User: The target is a DUF4313 domain-containing protein from Candidatus Borkfalkia.

Target sequence: MISVRFFLKEGYPVSCELKDGENVFFGGVTAQGEFFCEKGVPYPEMMLRALVNKCMDGRIPVLFARDEWGVDLARFGFEREGGKYACPRERLRLPHDCEKAP

Starting nanobody, numbered sequentially like the target: EVQLVESGGGLVQPGGSLRLSCAASGVTGRVLYQGWFRQAPGKGREFVATHDSFSGRGRTNYADSVKGRFTISRDNAGNSVYLQMNSLRAEDTAVYYCLFFIDVDPEKPIFYNYWGQGTQVTVSS

The two are predicted to dock like this:
């Protein structure tokens, strides 16, 4: 059973956990606006979709991510800048794949 | 240390004009996205007008509510950003904040969002 849940962590605007059977993987958004996840997350797009959804209504004006997610970040509105990706909050979007997303 | 100072706010009658300025000091690195947001009483902070240079090409964007009335501009160095506000309406009343999004060190994996302290704009008859 695959699940994603959010929890509160001091210093982190968004923190989440992806559970895949007995295995647990963490991700979130830093106070500076960086999307991060543990290496080896089995469903990184599922986690990313959950984090993007939270940030669309959040307070961070420009979000960013490293080129380490293994997901096509451009589908979510990110643009590449020197080995990194950035997206103003107003350009964040969720690609249409609702039957495969949480 | 990056510091942003907004100025140019004030009280104006409907139909009037104001010009906001935001001066940045201590900027090192590349400014990738900058512009203006506003927050009216009881509302969240909303996008107004921005300029970005993602992918190396300049792009300006305006909220639908201000298109044709507001114009964003920058000095040549990009260390100051301006908002010319014409045909002001009561619903433009808000605290206006400038924002700079900066790639301080291209060798590091982090960007920074910097906000000013805000300048009040009041449109009242």
């Amino acid at each position: 059973m695959i699940s994603v849940r959010f929890f509160l962590k001091e210093g982190y605007p968004v923190s989440c956990e992806l559970k895949d059977g007995e295995n647990v993987f963490f991700g979130g958004v830093t106070a500076q606006g960086e999307f991060f996840c543990e290496k080896g997350v089995p469903y990184p797009e599922m986690m990313l979709r959950a984090l993007v959804n939270k940030c669309m209504d959040g307070r961070i004006p420009v979000l960013f991510a490293r080129d380490e997610w293994g997901v096509d970040l451009a589908r979510f509105g990110f643009e590449r800048e020197g080995g990194k990706y950035a997206c103003p909050r107003e350009r964040l979007r969720l690609p249409h794949d609702c039957e495969k997303a949480p | 240390e990056v510091q942003l100072v907004e100025s140019g706010g004030g009280l104006v009658q409907p139909g009037g004009s104001l010009r906001l300025s935001c001066a940045a000091s201590g900027v090192t690195g590349r400014v990738l996205y900058q512009g203006w947001f506003r927050q009216a009483p009881g509302k969240g902070r909303e996008f107004v007008a921005t300029h970005d240079s993602f992918s190396g090409r300049g792009r300006t964007n305006y909220a639908d509510s201000v298109k044709g009335r507001f114009t964003i501009s920058r000095d040549n160095a990009g260390n100051s950003v301006y908002l010319q506000m014409n045909s002001l309406r009561a619903e433009d009343t808000a605290v206006y904040y400038c924002l700079f999004f900066i790639d301080v060190d291209p060798e590091k994996p982090i960007f920074y969002n910097y906000w000013g302290q805000g300048t009040q704009v009041t449109v009242s008859s």

Every structure and binding outcome here is a computational prediction, not a measurement.

What does D103Y do to the nanobody?

Model: The modelled interface deteriorates sharply, so the starting design remains the parent. Asp103 in CDR3 forms a salt bridge with the target's Lys84, whereas tyrosine rests against the target's Gly82. The binder's Phe101, Lys108 and Pro109 also lose contacts, which suggests that the bulky ring disturbs the surrounding loop.

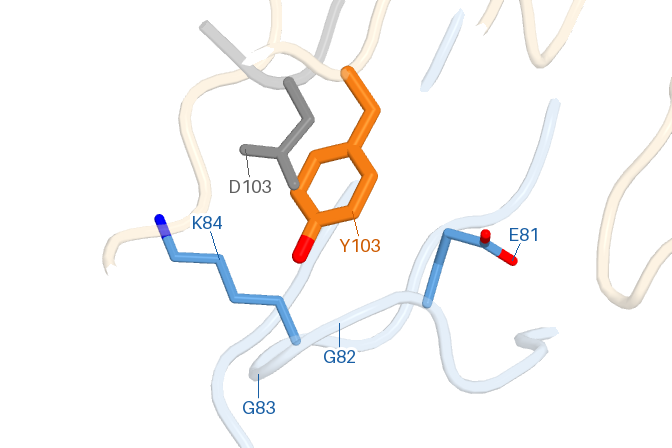
D103Y, with the old side chain in gray, the new one in orange, and target residues including Gly82 and Lys84 in blue. Throughout, dashed lines are the polar contacts of just the one model drawn; the description keeps to bonds found in a majority of the models.

User: What about N113D, further along CDR3?

Model: This variant is less likely to bind, by the model. Asn113 lies against the target's Pro61 and hydrogen-bonds to the backbone of its Val62, while aspartate makes no lasting contact. The two have similar shapes, but aspartate cannot donate a side-chain hydrogen bond and brings a charge, either of which could explain the loss.

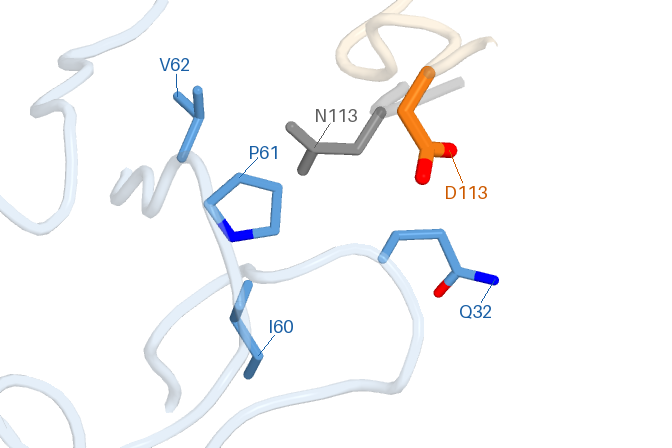
N113D beside target Pro61 and Val62.

User: How do Y33M, S55Q and F111I fare together?

Model: They make binding far less likely, by the model, and the variant cannot be placed reliably. In the parent, Tyr33 in CDR1 and Ser55 in CDR2 hydrogen-bond to the target's Glu90 and Glu79, respectively, and Phe111 in CDR3 covers its Phe64, Lys84 and Ala86. With all three loops altered, no single substitution can be blamed.

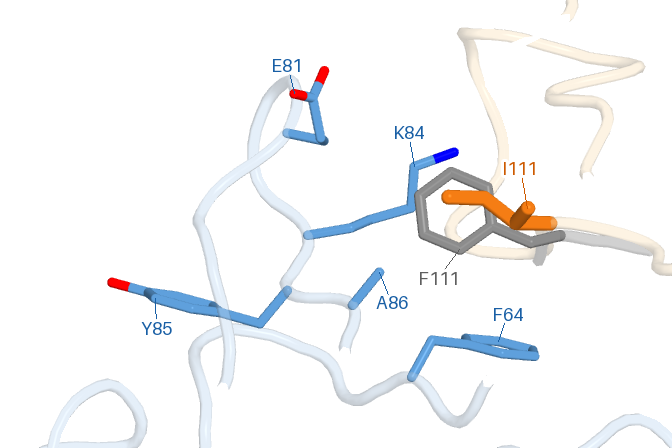
F111I overlaid on the parent's pose, near target Phe64, Lys84 and Ala86.

User: And T50V in CDR2?

Model: The modelled interface deteriorates. Threonine and valine both only graze the target's Glu90, though the binder's Phe54 loses contact with the target's Glu79. A hydroxyl may suit the nearby carboxylate better than a methyl group does, but the contacts explain little here.

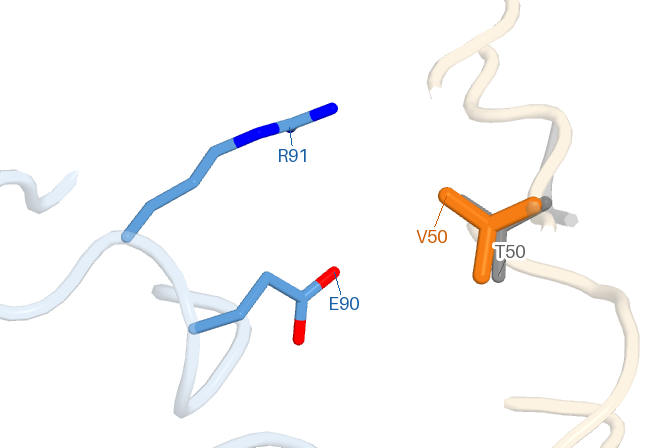
T50V with target Glu90 and Arg91.

User: What happens with N113Q?

Model: By the model, binding becomes less likely. Glutamine retains the amide, yet it loses the hydrogen bond to the target's Val62 backbone and only brushes its Pro61. The extra methylene probably carries the amide out of position, so geometry seems to matter as well as chemistry.

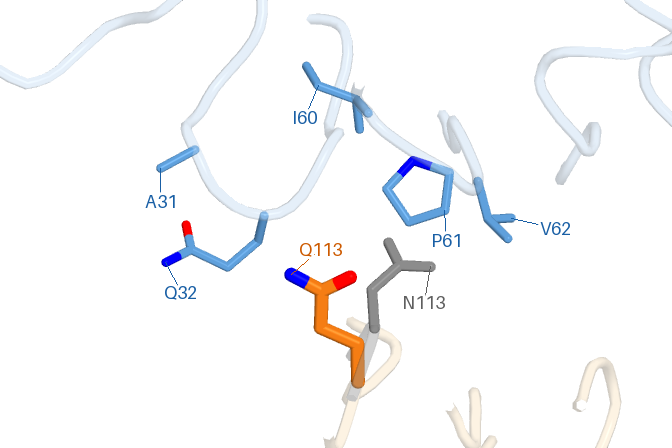
N113Q near target Gln32, Pro61 and Val62.

User: Suppose Y33R, T50R and L99Y are combined?

Model: The modelled interface deteriorates. Both arginines form salt bridges with the target's Glu90, and Tyr99 in CDR3 meets its Pro61 as leucine does. However, position 33 gives up the target's Val62, and the binder's Phe47, Asp52 and Phe54 each lose a contact. The new charge pairs apparently fail to make up for what is displaced.

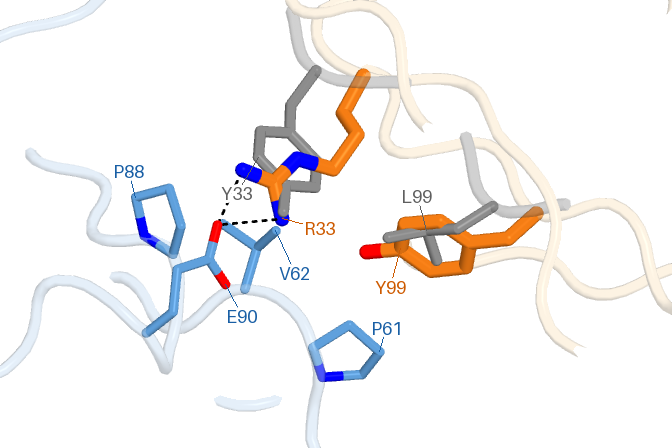
Y33R and L99Y with target Pro61, Val62, Pro88 and Glu90.

User: What comes of Y33G, G56I and F111Y?

Model: This variant is much less likely to bind, by the model, and has no dependable placement. Glycine removes the ring that lies on the target's Val62 and Pro88, Tyr111 adds a hydroxyl near its Phe64, and Ile56 replaces a flexible CDR2 glycine with no stable target contact. Any of these could contribute.

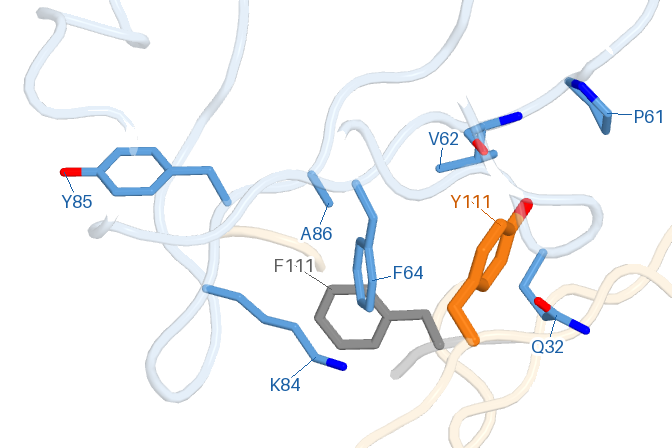
F111Y among target Phe64, Lys84 and Ala86.

User: How about D52S with F54I, both in CDR2?

Model: The modelled interface improves, and this variant becomes the parent. Ser52 gives up aspartate's salt bridge with the target's Arg91. Ile54 keeps phenylalanine's contacts with the target's Glu79, Ala86 and Pro88, but not Glu81, while the binder's Ser55 gains a hydrogen bond to the target's Arg80 backbone. Smaller side chains may let the loop settle better, though the credit belongs to the pair.

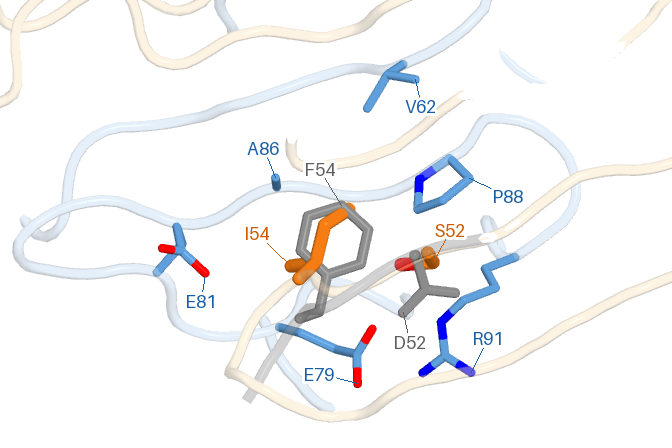
F54I and D52S near target Glu79, Ala86, Pro88 and Arg91.

User: What do L99Y, P109R and N113Y do?

Model: Binding is far less likely, by the model, and no convincing complex emerges. The parent's Leu99 and Asn113 both touch the target's Pro61, so two tyrosines might crowd that spot. Replacing Pro109, which rests on the target's Arg66, could also loosen CDR3.

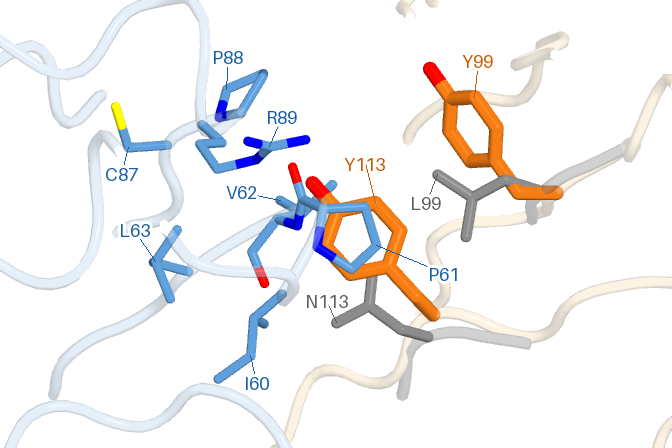
N113Y and L99Y superimposed on the parent's pose, around target Pro61 and Val62.

User: And L99S, F101D and N113D?

Model: The modelled interface deteriorates, and the nanobody docks differently. In the parent, these CDR3 positions cover the target's Pro61, Val62, Phe64 and Ala86. All three now engage its Lys39, the serine through a hydrogen bond and the aspartates through salt bridges. Such polar side chains are probably a poor match for the original hydrophobic patch.

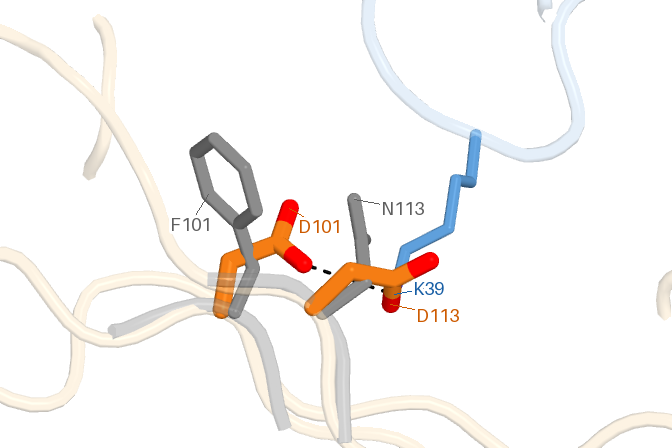
N113D and F101D beside target Lys39, with the parent overlaid on the variant's pose.

User: What is the effect of I54R alone?

Model: It leaves the nanobody much less likely to bind, by the model. Ile54 sits against the target's Glu79, Ala86 and Pro88, whereas the arginine variant has no trustworthy pose. Although Glu79 offers an opposite charge, the alanine and proline probably favor a nonpolar partner over a long, charged one.

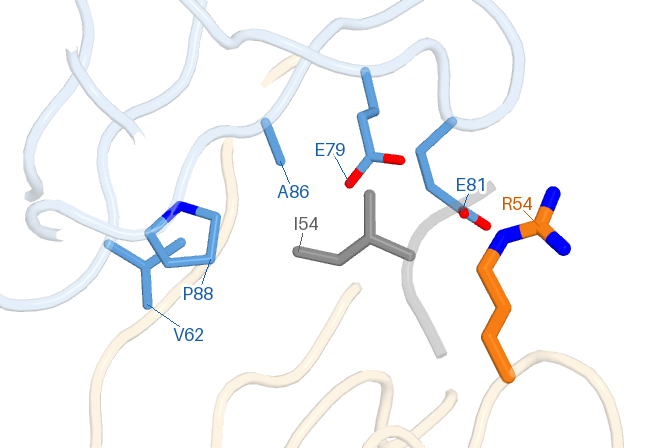
I54R placed on the parent's pose, near target Glu79, Ala86 and Pro88.

User: How does N113H compare with the parent?

Model: It is more likely to bind, by the model, and is carried forward. Histidine keeps the hydrogen bond to the target's Val62 backbone and the contact with Pro61, and it adds packing against Val62, although asparagine's bond to the target's Gln32 backbone is not seen here. The compact ring seems to combine a well-placed polar group with extra contact surface, which neither aspartate nor glutamine manages.

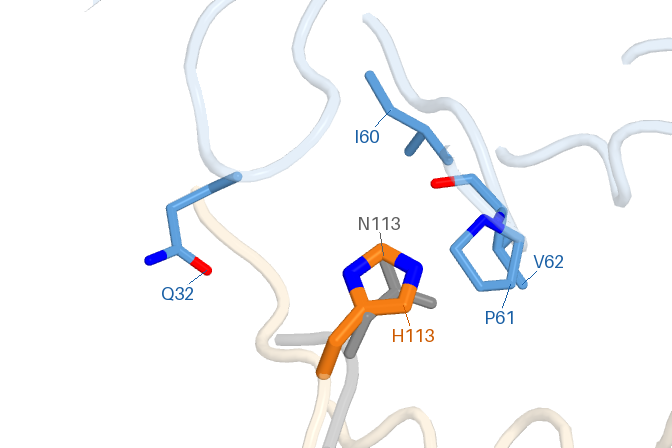
N113H with target Gln32, Pro61 and Val62.

User: What about D103N, P106L and Y112Q in CDR3?

Model: Together they improve the modelled interface, giving a new parent. Asn103 loses the salt bridge to the target's Lys84, Leu106 loses proline's faint touch on that lysine, and Gln112 just reaches the target's Gln32. Elsewhere, the binder's Pro109 shifts from the target's Arg66 to Lys84, and the binder's Ser55 and Arg59 gain packing. These contacts do not clearly explain the gain, but the salt bridge is evidently dispensable in this combination.

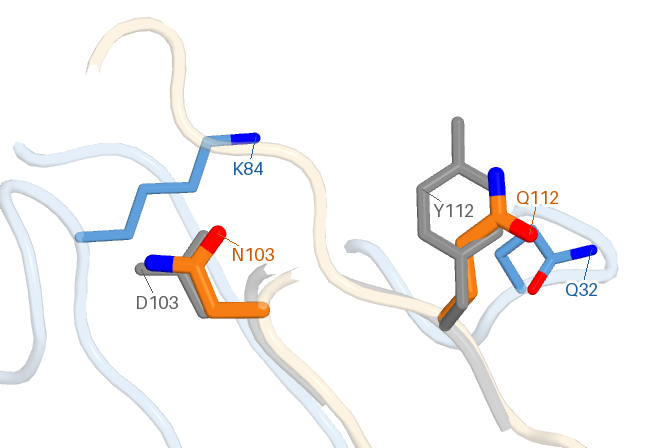
D103N and Y112Q with target Gln32 and Lys84.

User: What follows from S55G plus H113R?

Model: The modelled interface deteriorates. Gly55 keeps a backbone hydrogen bond to the target's Glu81 but loses serine's contacts with Glu79 and Arg80. Arg113 bonds to the backbone of the target's Ala31 and Gln32 and still touches Pro61, but it lets go of Val62. Either loss could be responsible.

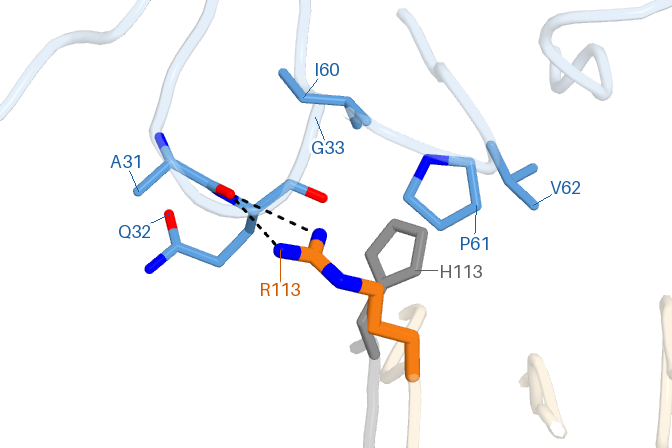
H113R near target Ala31, Gln32, Pro61 and Val62.

User: How does a variant with L32I, Y33W and F111Y do?

Model: By the model, it is far less likely to bind, and its position on the target is uncertain. The parent's Leu32 and Phe111 both touch the target's Glu81, and Tyr33 hydrogen-bonds to its Glu90. The substitutions look conservative, but altered branching, a larger ring without the hydroxyl, and an added hydroxyl may together upset a close fit.

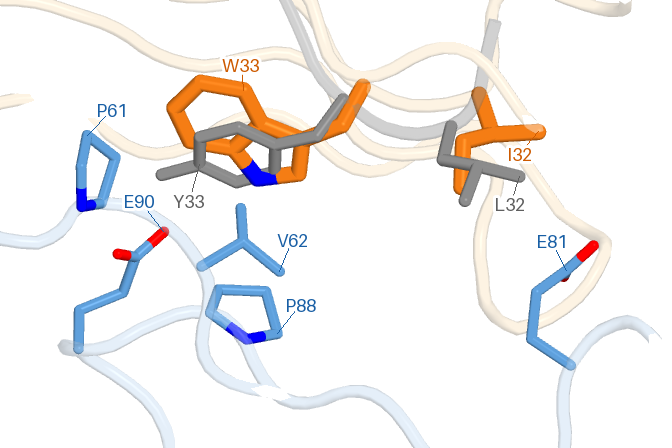
Y33W and L32I overlaid on the parent's pose, with target Val62, Glu81, Pro88 and Glu90.

User: And I54S, S55T and F101W?

Model: The modelled interface deteriorates severely, leaving no reliable pose to inspect. Serine may be too small and polar to replace Ile54 against the target's Ala86 and Pro88, and threonine adds a methyl beside a hydrogen-bonding hydroxyl. Tryptophan might also overfill Phe101's place on the target's Val62 and Phe64.

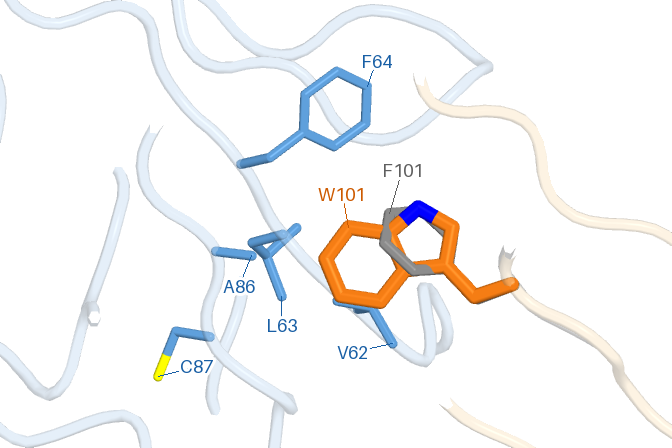
F101W set on the parent's pose, beside target Val62, Phe64 and Ala86.

User: What happens with I54F, F111W and H113V?

Model: Binding becomes much less likely, by the model. Phe54 and Trp111 each touch more of the target than the residues they replace. Val113, however, keeps only the target's Pro61, losing the hydrogen bonds to its Gln32 and Val62 backbone. The binder's Arg57 also loses a salt bridge with the target's Glu79, and Phe101 leaves the target's Phe64. The extra aromatic surface apparently cannot compensate.

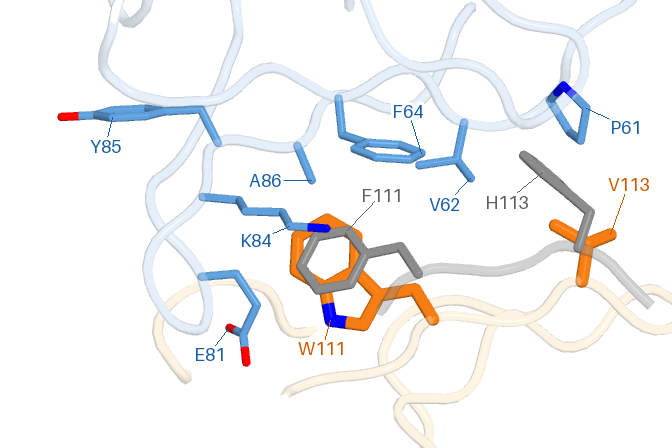
F111W and H113V with target Pro61, Val62, Phe64 and Lys84.

User: What do Y33H, I54G and F101D give?

Model: They give a variant far less likely to bind, by the model, with no well-defined docking. The three parent residues together cover the target's Val62, Phe64, Ala86 and Pro88. A smaller polar ring, a missing side chain and a carboxylate probably strip away much of that hydrophobic contact.

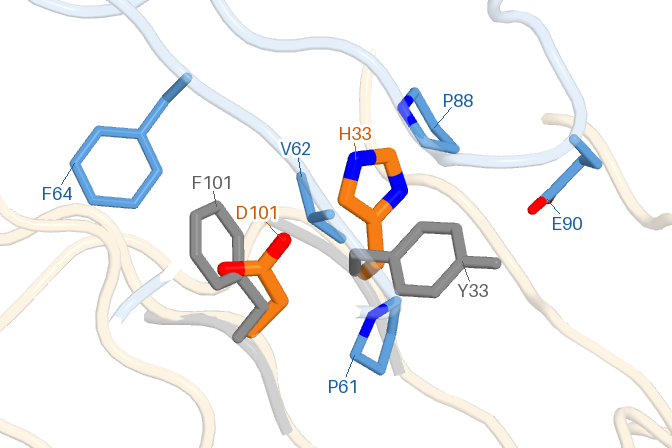
Y33H and F101D superimposed on the parent's pose, near target Val62, Phe64 and Pro88.

User: How about L32D with S55N?

Model: The modelled interface deteriorates greatly, and the nanobody cannot be positioned with confidence. Leu32 lies against the target's Glu81, which could repel an aspartate. Asparagine may also fail to reproduce Ser55's hydrogen bond to the target's Arg80 backbone, though the two effects cannot be separated.

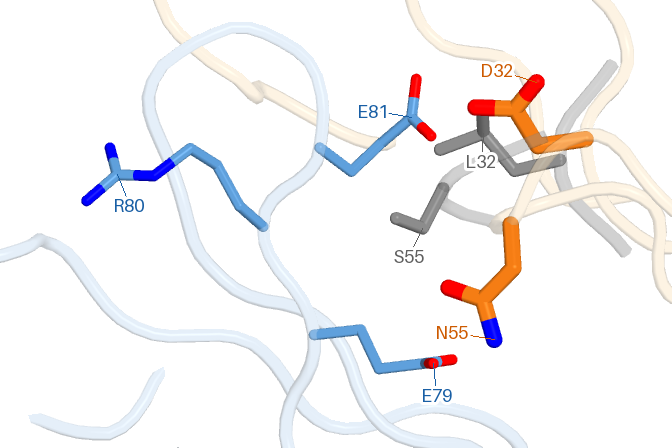
S55N and L32D placed on the parent's pose, with target Glu79, Arg80 and Glu81.

User: Which design comes out best overall, and what does this target want from a binder?

Model: The best design carries D52S, F54I, D103N, P106L, Y112Q and N113H. By the model, it is far more likely to bind than the starting nanobody, and its interface is predicted with confidence.

Its sequence: EVQLVESGGGLVQPGGSLRLSCAASGVTGRVLYQGWFRQAPGKGREFVATHSSISGRGRTNYADSVKGRFTISRDNAGNSVYLQMNSLRAEDTAVYYCLFFINVDLEKPIFQHYWGQGTQVTVSS

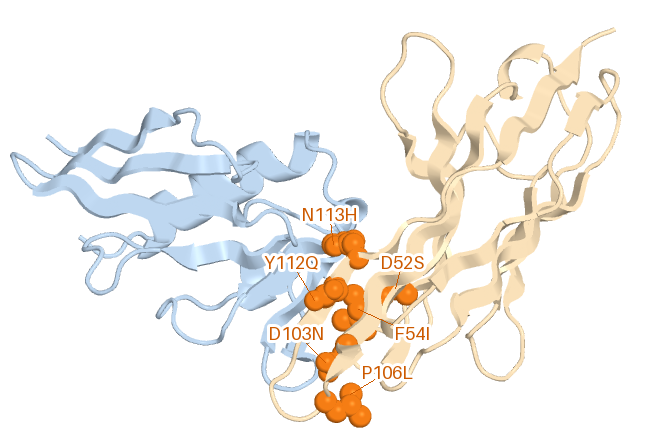
The final complex, with the target in pale blue, the binder in pale orange and the substituted side chains as orange spheres.

The predictions favor nonpolar cover for the target's hydrophobic surface. The binder's Phe37, Leu99 and Trp115 surround the target's Pro61, Phe101 and Phe111 meet its Phe64, and Tyr33 and Ile54 share its Pro88. At binder position 113 they favor histidine, which both packs against the target's Val62 and hydrogen-bonds to its backbone.

Around this core, they favor hydroxyls and positive charges facing the target's acidic residues. The binder's Tyr33 and Thr50 hydrogen-bond to the target's Glu90, Arg30 pairs with its Glu81, Arg57 and Arg59 pair with its Glu79, and the small Ser55 reaches its Arg80 backbone.

Single substitutions argue against valine at binder position 50, arginine at 54, tyrosine at 103, and aspartate or glutamine at 113. Keeping Leu32, Tyr33, Ser55, Leu99, Phe101 and Phe111 also looks prudent, although that evidence comes only from combined substitutions. Overall, the predictions favor preserving close packing and hydrogen bonds to the target's backbone over adding bulk or salt bridges at their expense.